# Fitting an antibody to a mosquito glutathione transferase

A tryptophan stands out on one helical face of a glutathione transferase from mosquitoes (Culicidae), among leucines, alanines and a few other aromatic residues. This surface is the target for an antibody Fv.

The target sequence: MIYLVDKYGKDDSLYPRDPQRRAVINQRLFFDMGTLYQRFADYYYPQMFEGAAENPDAYTKIGDALGFLECFLEGQTFVAGGDSLSLADLSLLASLTTFEVAGYDISEFKNVSAWYGRIQKIAPGADLNKSWAEAARPLFDKVKKQQ

The starting antibody: VH: QVQLQQSGPGLVKPSGTLSLTCAVSGASFYHLVDYSWVRQSPGRGLEWIGGILFGRRTFYSPSLKSRVTMSVDQPKNQFSLHLTSVTAADTAVYYCARGDFLGVYWGQGTLVTVSS VL: DIQLTQSPSSLSVSVGDRVTITCRASQATSNGVAWYQQKPGKAPKLLLYATSSLQSGVPSRFSGSGSGTDFTLTISSLQPEDFATYYCQHFGFEGFFGGGTKVEIK

Structure prediction before any mutation:
């Protein structure tokens, strides 16, 4: 997602040059990749691609990761703080769009739900992102039927 | 700006291995991307070789599956294609591509010729 | 495997003409197709995705429709810069291409 800044070239605000701001954005990007989405994949991918049975412990870990995201959003409009959209919001938007298509209910996470609604309306590429995630819906629907 | 820069030899001997690398610049860490390789024989259409879903799961064209391997090196922001046991039928312009929710970005293309 | 058959393989048309290109899938797909434009010596350019959604920066004279096995790209009034080869691609995990349609000046 960092390359998006160069494509839209009119505004560096998605990845500000301030090192403290970049440190928070980078931490959120690593959280998305290494914790939030990884736990989602650990639950869904064995079922989708390997025919494995559901693993309830892996499902619970997704909720724990969303709890961490809920904390990051406490008192914040954007996931990395500050007053504008960043690459961290775009990365997490892509993950949460995939969660939605998979049928994961995020409604108990009030900060996450509110953020998800806001970011979808303002993020560049939100429509294409939704279309990419929807292309995977038949695979997730297959998992739902086997549960 | 985002650029996909291809590298690798443009000439490969029959029965050898075609190896290409695609380096992405102007972007950094994002894990929900689709990487793919596509080829186009002279005067012919586009042929999908395979793709890497979210940097984690590979899918290969059935006609090439026995000979093709694709991989991602996330720290280097690179992804690679290997096609073994090549013949003259594998002569083509090879493109790498990266898909995300802003669009599809293509490498510059590499003509690979299979000749003795 | 989904195989895509494009028709026609070529068209000879004039500036201002309405152009219609079809793509037929070997089996029904709810994912639909993407459409690409390619000019000689250049990489393909995404025009439409998910059958009918217009990519950012693409002129509104391009439109897409279809469902099931039958998909269509339409150019409502051909412009000089639209002479190119057009490809459909399955919009899913396996990105098979159609055979292409060359649109050339009459």
């Amino acid at each position: 997602m960092i390359y998006l800044v160069d494509k839209y070239g009119k505004d560096d605000s998605l990845y500000p040059r301030d090192p403290q701001r970049r440190a928070v954005i980078n931490q959120r990007l690593f959280f998305d990749m290494g914790t939030l989405y990884q736990r989602f994949a650990d639950y869904y991918y064995p079922q989708m691609f390997e025919g494995a049975a559901e693993n309830p412990d892996a499902y619970t870990k997704i909720g724990d990761a969303l709890g961490f995201l809920e904390c990051f959003l406490e008192g914040q409009t954007f996931v990395a703080g500050g007053d504008s959209l960043s690459l961290a919001d775009l990365s997490l938007l892509a993950s949460l769009t995939t969660f939605e298509v998979a049928g994961y209910d995020i409604s108990e996470f009030k900060n996450v739900s509110a953020w998800y609604g806001r970011i979808q309306k303002i993020a560049p590429g939100a429509d294409l992102n939704k279309s990419w995630a929807e292309a995977a819906r038949p695979l997730f629907d297959k998992v739902k039927k086997q549960q | 700006q985002v650029q996909l820069q291809q590298s690798g030899p443009g000439l490969v001997k029959p029965s050898g291995t075609l190896s290409l690398t695609c380096a992405v610049s102007g972007a950094s860490f994002y894990h929900l991307v689709d990487y793919s390789w596509v080829r186009q024989s002279p005067g012919r259409g586009l042929e999908w070789i395979g793709g890497i879903l979210f940097g984690r799961r590979t899918f290969y064209s059935p006609s090439l599956k026995s000979r093709v391997t694709m991989s991602v090196d996330q720290p280097k922001n690179q992804f690679s294609l290997h096609l073994t046991s090549v013949t003259a039928a594998d002569t083509a312009v090879y493109y790498c591509a990266r898909g995300d929710f802003l669009g599809v970005y293509w490498g510059q293309g590499t003509l690979v010729t299979v000749s003795s | 495997d989904i195989q895509l058959t494009q028709s026609p393989s070529s068209l000879s048309v004039s500036v201002g003409d309405r152009v219609t290109i079809t793509c037929r899938a070997s089996q029904a797909t709810s994912n639909g197709v993407a459409w690409y434009q390619q000019k000689p010596g250049k990489a393909p350019k995404l025009l439409l995705y998910a059958t009918s959604s217009l990519q950012s920066g693409v002129p509104s004279r391009f439109s897409g429709s279809g469902s099931g096995t039958d998909f269509t790209l339409t150019i409502s009034s051909l412009q000089p810069e639209d002479f190119a080869t057009y490809y459909c691609q399955h919009f899913g995990f396996e990105g098979f291409f159609g055979g292409g349609t060359k649109v050339e000046i009459k």

Every structure here is a model, and every verdict on binding is a prediction drawn from it, with nothing measured. Each candidate is compared with the parent, the best design so far. Numbering runs sequentially along each chain.

## CDR-H3 and the tryptophan helix

What does heavy-chain D100T do to a CDR-H3 position whose backbone hydrogen-bonds to target W132? The modelled interface holds about level, and the parent stays. Threonine only grazes target L128 and W132, while heavy-chain F29 and F54 gain contacts with target L29 and F140, respectively. The negative charge appears dispensable.

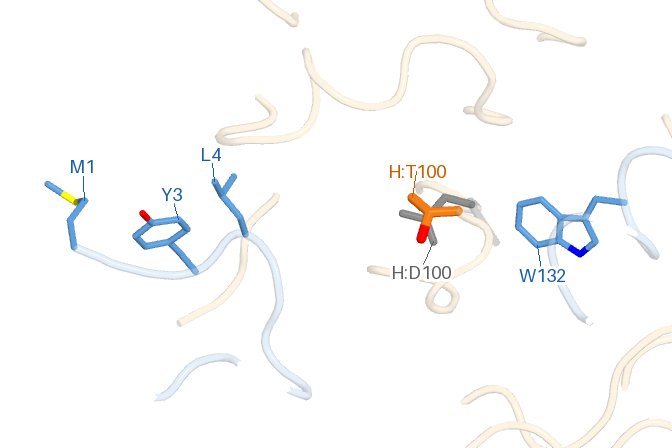
Heavy-chain D100T near target M1, Y3, L4 and W132, with the old side chain gray, the new one orange and the target's residues blue. Each close-up shows one of several predicted models, with close polar atoms joined by dashes; only those that persist from model to model count as bonds in the text.

How does heavy-chain G103I fare, replacing a glycine that just brushes target L128? The modelled interface deteriorates sharply, so glycine stays. The candidate has no reliable pose to inspect, but a branched side chain may crowd the site or forbid a backbone shape that glycine allows.

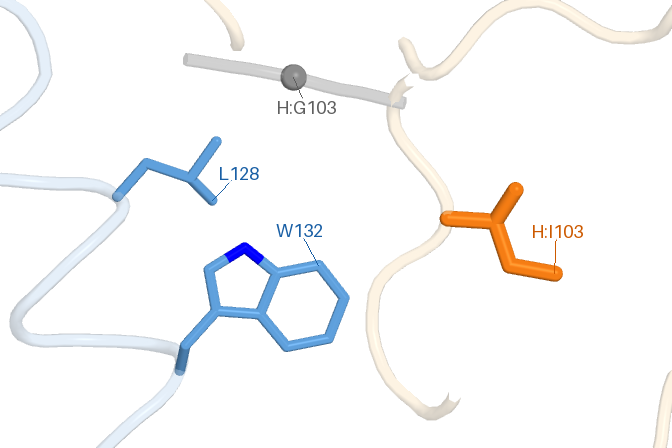
Heavy-chain G103I, laid onto the parent's pose beside target L128 and W132.

## CDR-H2, CDR-L2 and the central loop

What happens when heavy-chain F54N swaps a CDR-H2 ring resting on target Y45 for an amide? The mutation is predicted to weaken binding and is dropped. No dependable pose emerges, though a small polar group is probably a poor substitute against an aromatic surface.

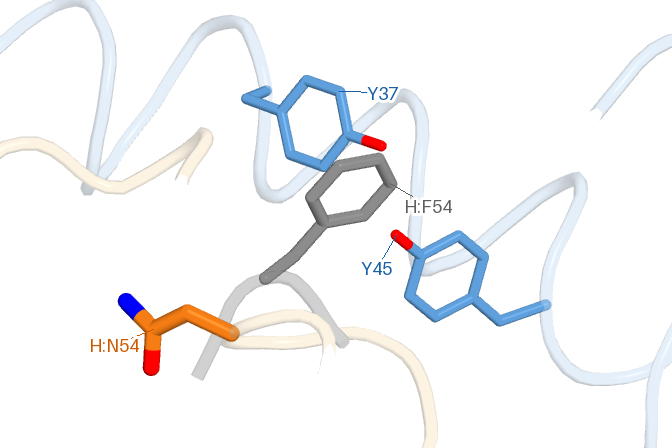
Heavy-chain F54N, laid onto the parent's pose near target Y37 and Y45.

Does light-chain S53K matter, at a CDR-L2 serine with no consistent target contact? The modelled interface improves, and this candidate becomes the parent. Lysine hydrogen-bonds to target S131, plausibly because it spans a gap that serine cannot. Heavy-chain F29 also picks up target L29.

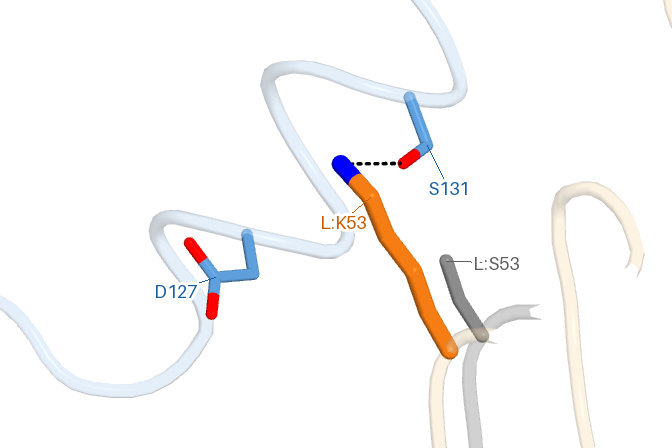
Light-chain S53K with target D127 and S131.

What about heavy-chain D100N, now that the aspartate only skims target L128 and W132? It is predicted to weaken binding greatly, and aspartate is kept. The candidate finds no trustworthy pose. Since neutral threonine is tolerated in the earlier parent, lost charge alone is an unconvincing reason, and the contacts leave the result unexplained.

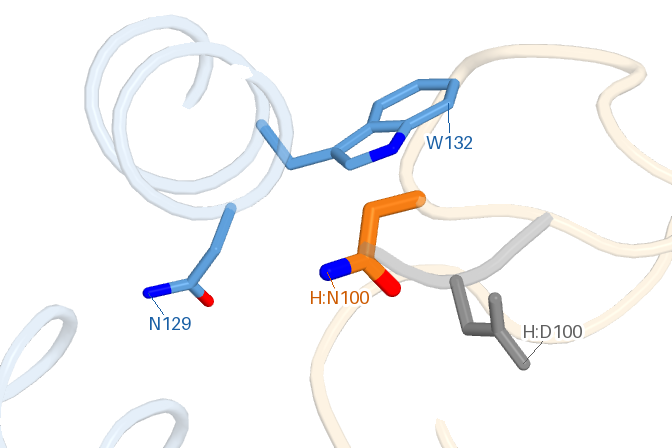
Heavy-chain D100N, laid onto the parent's pose by target N129 and W132.

How does heavy-chain R57S play out, shortening a CDR-H2 arginine that leans on target F49? Predicted binding is about unchanged, and the parent stands. Serine still touches that ring, suggesting the contact needs neither length nor charge.

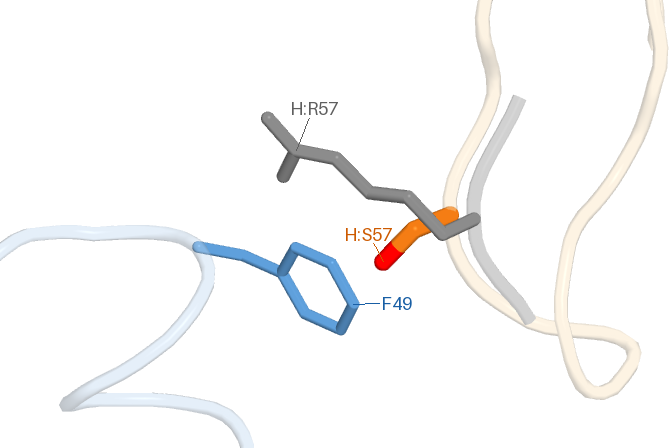
Heavy-chain R57S beside target F49.

## Aromatic and aliphatic contacts

What comes of heavy-chain S28F, at a CDR-H1 serine with no regular partner on the target? The mutation is predicted to strengthen binding and is carried forward. The ring settles against target L87, likely covering hydrophobic surface that serine leaves unused. Elsewhere, heavy-chain F29 reaches target M33, heavy-chain F59 meets target F49, and heavy-chain R57 forms a salt bridge with target E50.

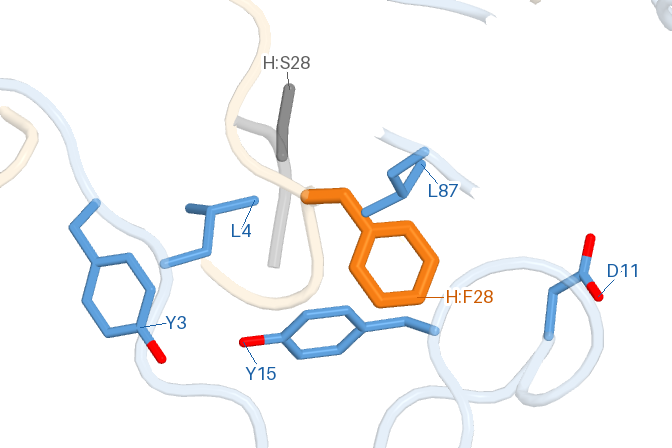
Heavy-chain S28F among target Y3, L4, D11, Y15 and L87.

Does ring size matter in light-chain F91W, where the CDR-L3 phenylalanine lies against target S131 and W132? The modelled interface is much the same, so the parent remains. Tryptophan keeps both contacts, adds target L128 and hydrogen-bonds to the backbone of target S131, while heavy-chain F29 loses target L29. Extra local contacts need not bring a net gain.

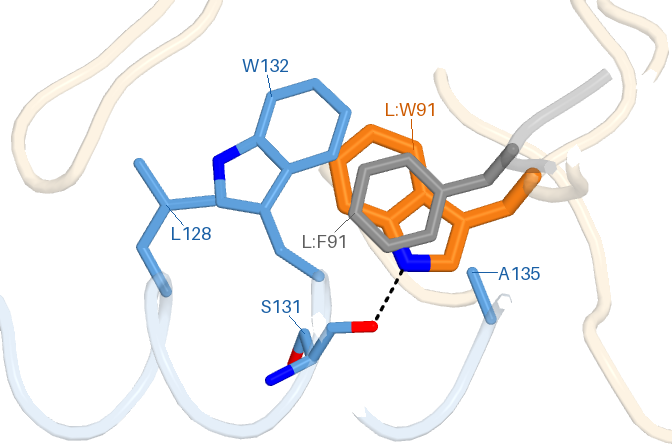
Light-chain F91W with target L128, S131, W132 and A135.

How does the heavy-chain pair L32I/F101D do, when the leucine touches target Y37 and A94 and the phenylalanine touches target L90 and N129? The modelled interface deteriorates, and both mutations are discarded. Isoleucine retains only target A94, and aspartate meets target G125 and N129 but misses L90. Heavy-chain F29, Y30 and H31 lose contacts too, including a hydrogen bond to target D32. Placing a charge beside nonpolar surface is plausibly costly, but the reshaped side chain in CDR-H1 could also be responsible.

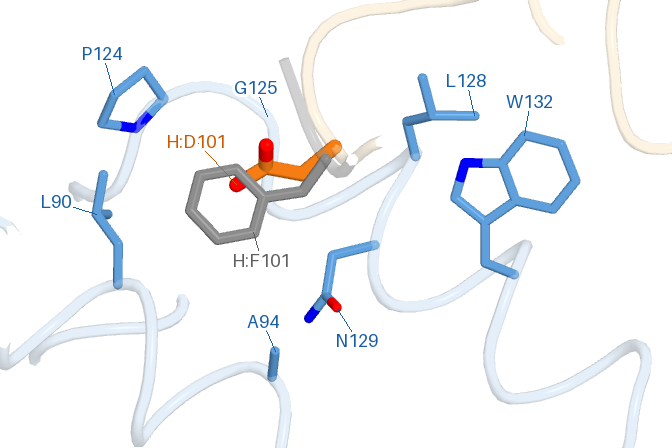
Heavy-chain F101D amid target L90, A94, G125, N129 and W132.

What does heavy-chain F54W change, with the phenylalanine now against target Y45, A136 and L139? Predicted binding hardly moves, and phenylalanine stays. Tryptophan trades target L139 for F140, while heavy-chain F29, Y30 and H31 each shed a contact. Taken with the asparagine result, this suggests that a large hydrophobic ring matters and either one serves.

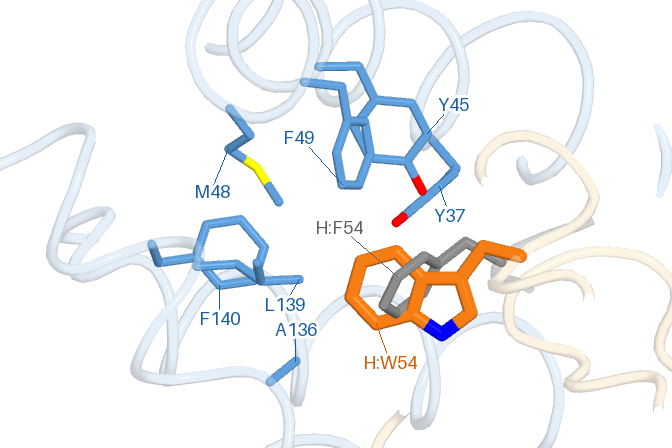
Heavy-chain F54W with target Y45, A136, L139 and F140.

## From the heavy-chain loops to CDR-L3

What follows from heavy-chain R57L/G99H, given that the arginine contacts target Y45, F49 and E50 and the glycine grazes target W132? Together they improve the modelled interface and give a new parent. Leucine keeps both aromatic contacts without the salt bridge, and histidine has no stable target contact. Heavy-chain L32 gains target S95 and heavy-chain F101 gains target L93 and A126, though heavy-chain F29, R56 and D100 each lose an interaction. Leucine may suit the aromatic patch, or histidine may reshape CDR-H3; neither is tested alone.

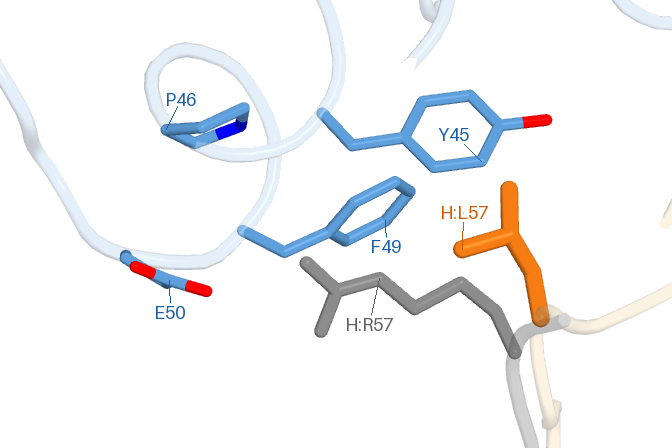
Heavy-chain R57L near target Y45, P46, F49 and E50.

How does heavy-chain L102F combine with light-chain A50V/F91H? In the parent, the leucine touches target Y8 and P124, the alanine brushes target S131, and the phenylalanine rests on target S131 and W132. The trio is predicted to strengthen binding, and all three are kept. Heavy-chain F102 holds only target P124. Light-chain V50 presses against target S131, while light-chain H91 keeps the old ring's contacts and hydrogen-bonds to that serine's backbone and side chain.

Light-chain N31 and K53 give up their hydrogen bonds to target S131. Meanwhile, heavy-chain F54 adds target A133 and F140, and heavy-chain D100 regains its backbone bond to target W132. A closer fit around the serine may help, but no single mutation can take the credit.

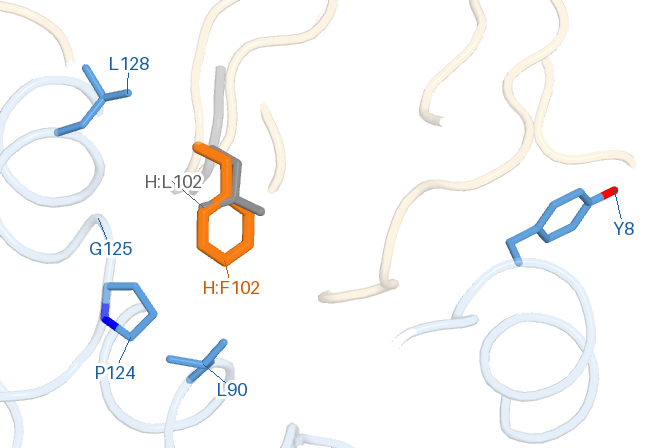
Heavy-chain L102F with target Y8, L90, P124, G125 and L128.

What does light-chain H91N do, replacing the histidine that bonds twice to target S131 and touches target W132? The modelled interface stays roughly even, and histidine is retained. Asparagine keeps only the bond to the serine's backbone, so the ring and second bond seem inessential.

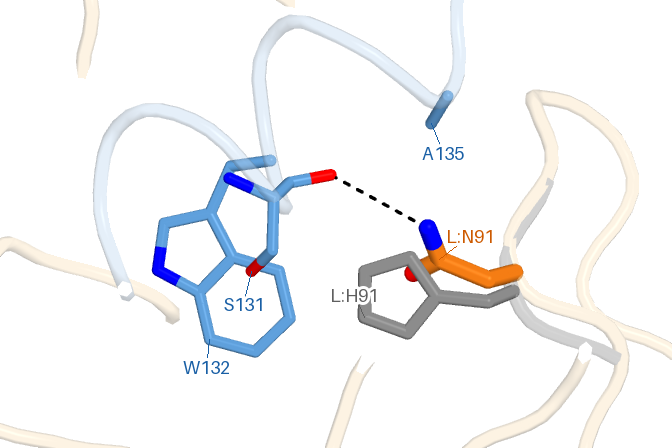
Light-chain H91N beside target S131, W132 and A135.

And light-chain G92D, at a glycine in faint contact with target A135? Binding is predicted to be similar, leaving the parent in place. Aspartate merely brushes target A135 and P138, probably too lightly to matter.

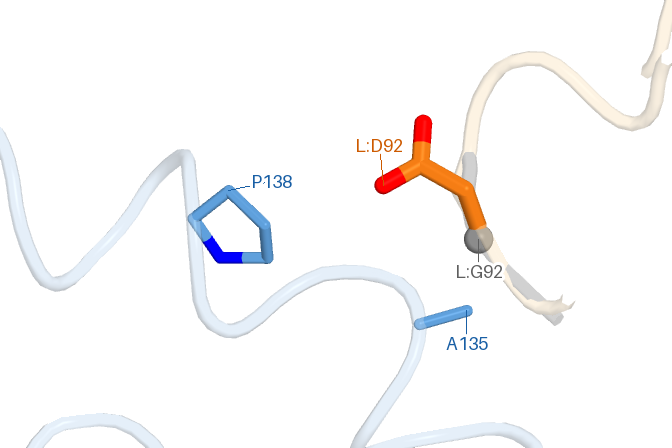
Light-chain G92D near target A135 and P138.

## The whole interface

The best design carries heavy-chain S28F/R57L/G99H/L102F and light-chain A50V/S53K/F91H. Its interface is modelled with confidence and improves greatly on the start.

Its sequence: VH: QVQLQQSGPGLVKPSGTLSLTCAVSGAFFYHLVDYSWVRQSPGRGLEWIGGILFGRLTFYSPSLKSRVTMSVDQPKNQFSLHLTSVTAADTAVYYCARHDFFGVYWGQGTLVTVSS VL: DIQLTQSPSSLSVSVGDRVTITCRASQATSNGVAWYQQKPGKAPKLLLYVTSKLQSGVPSRFSGSGSGTDFTLTISSLQPEDFATYYCQHHGFEGFFGGGTKVEIK

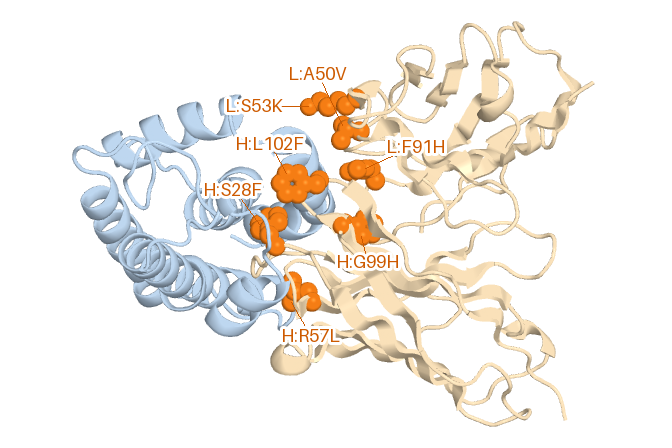
The final complex, with the target pale blue, the antibody pale orange and side chains that differ from the start as orange spheres.

The predictions favor broad hydrophobic coverage by the heavy chain: a ring at 28 for target L87 and L90, a large ring at 54 near target A136 and F140, and probably L32 and F101 around target A94. Heavy-chain H31 and R56 supply hydrogen bonds to target D32 and Q38, while heavy-chain 57 needs no charge to meet target F49.

Around target S131 and W132, the models favor CDR-H3 contacts with the tryptophan and a light-chain hydrogen-bond partner within reach of the serine, with several side chains acceptable at light-chain 91. On the heavy chain, they disfavor isoleucine in place of G103, asparagine at 54 or 100, and the L32I/F101D pair.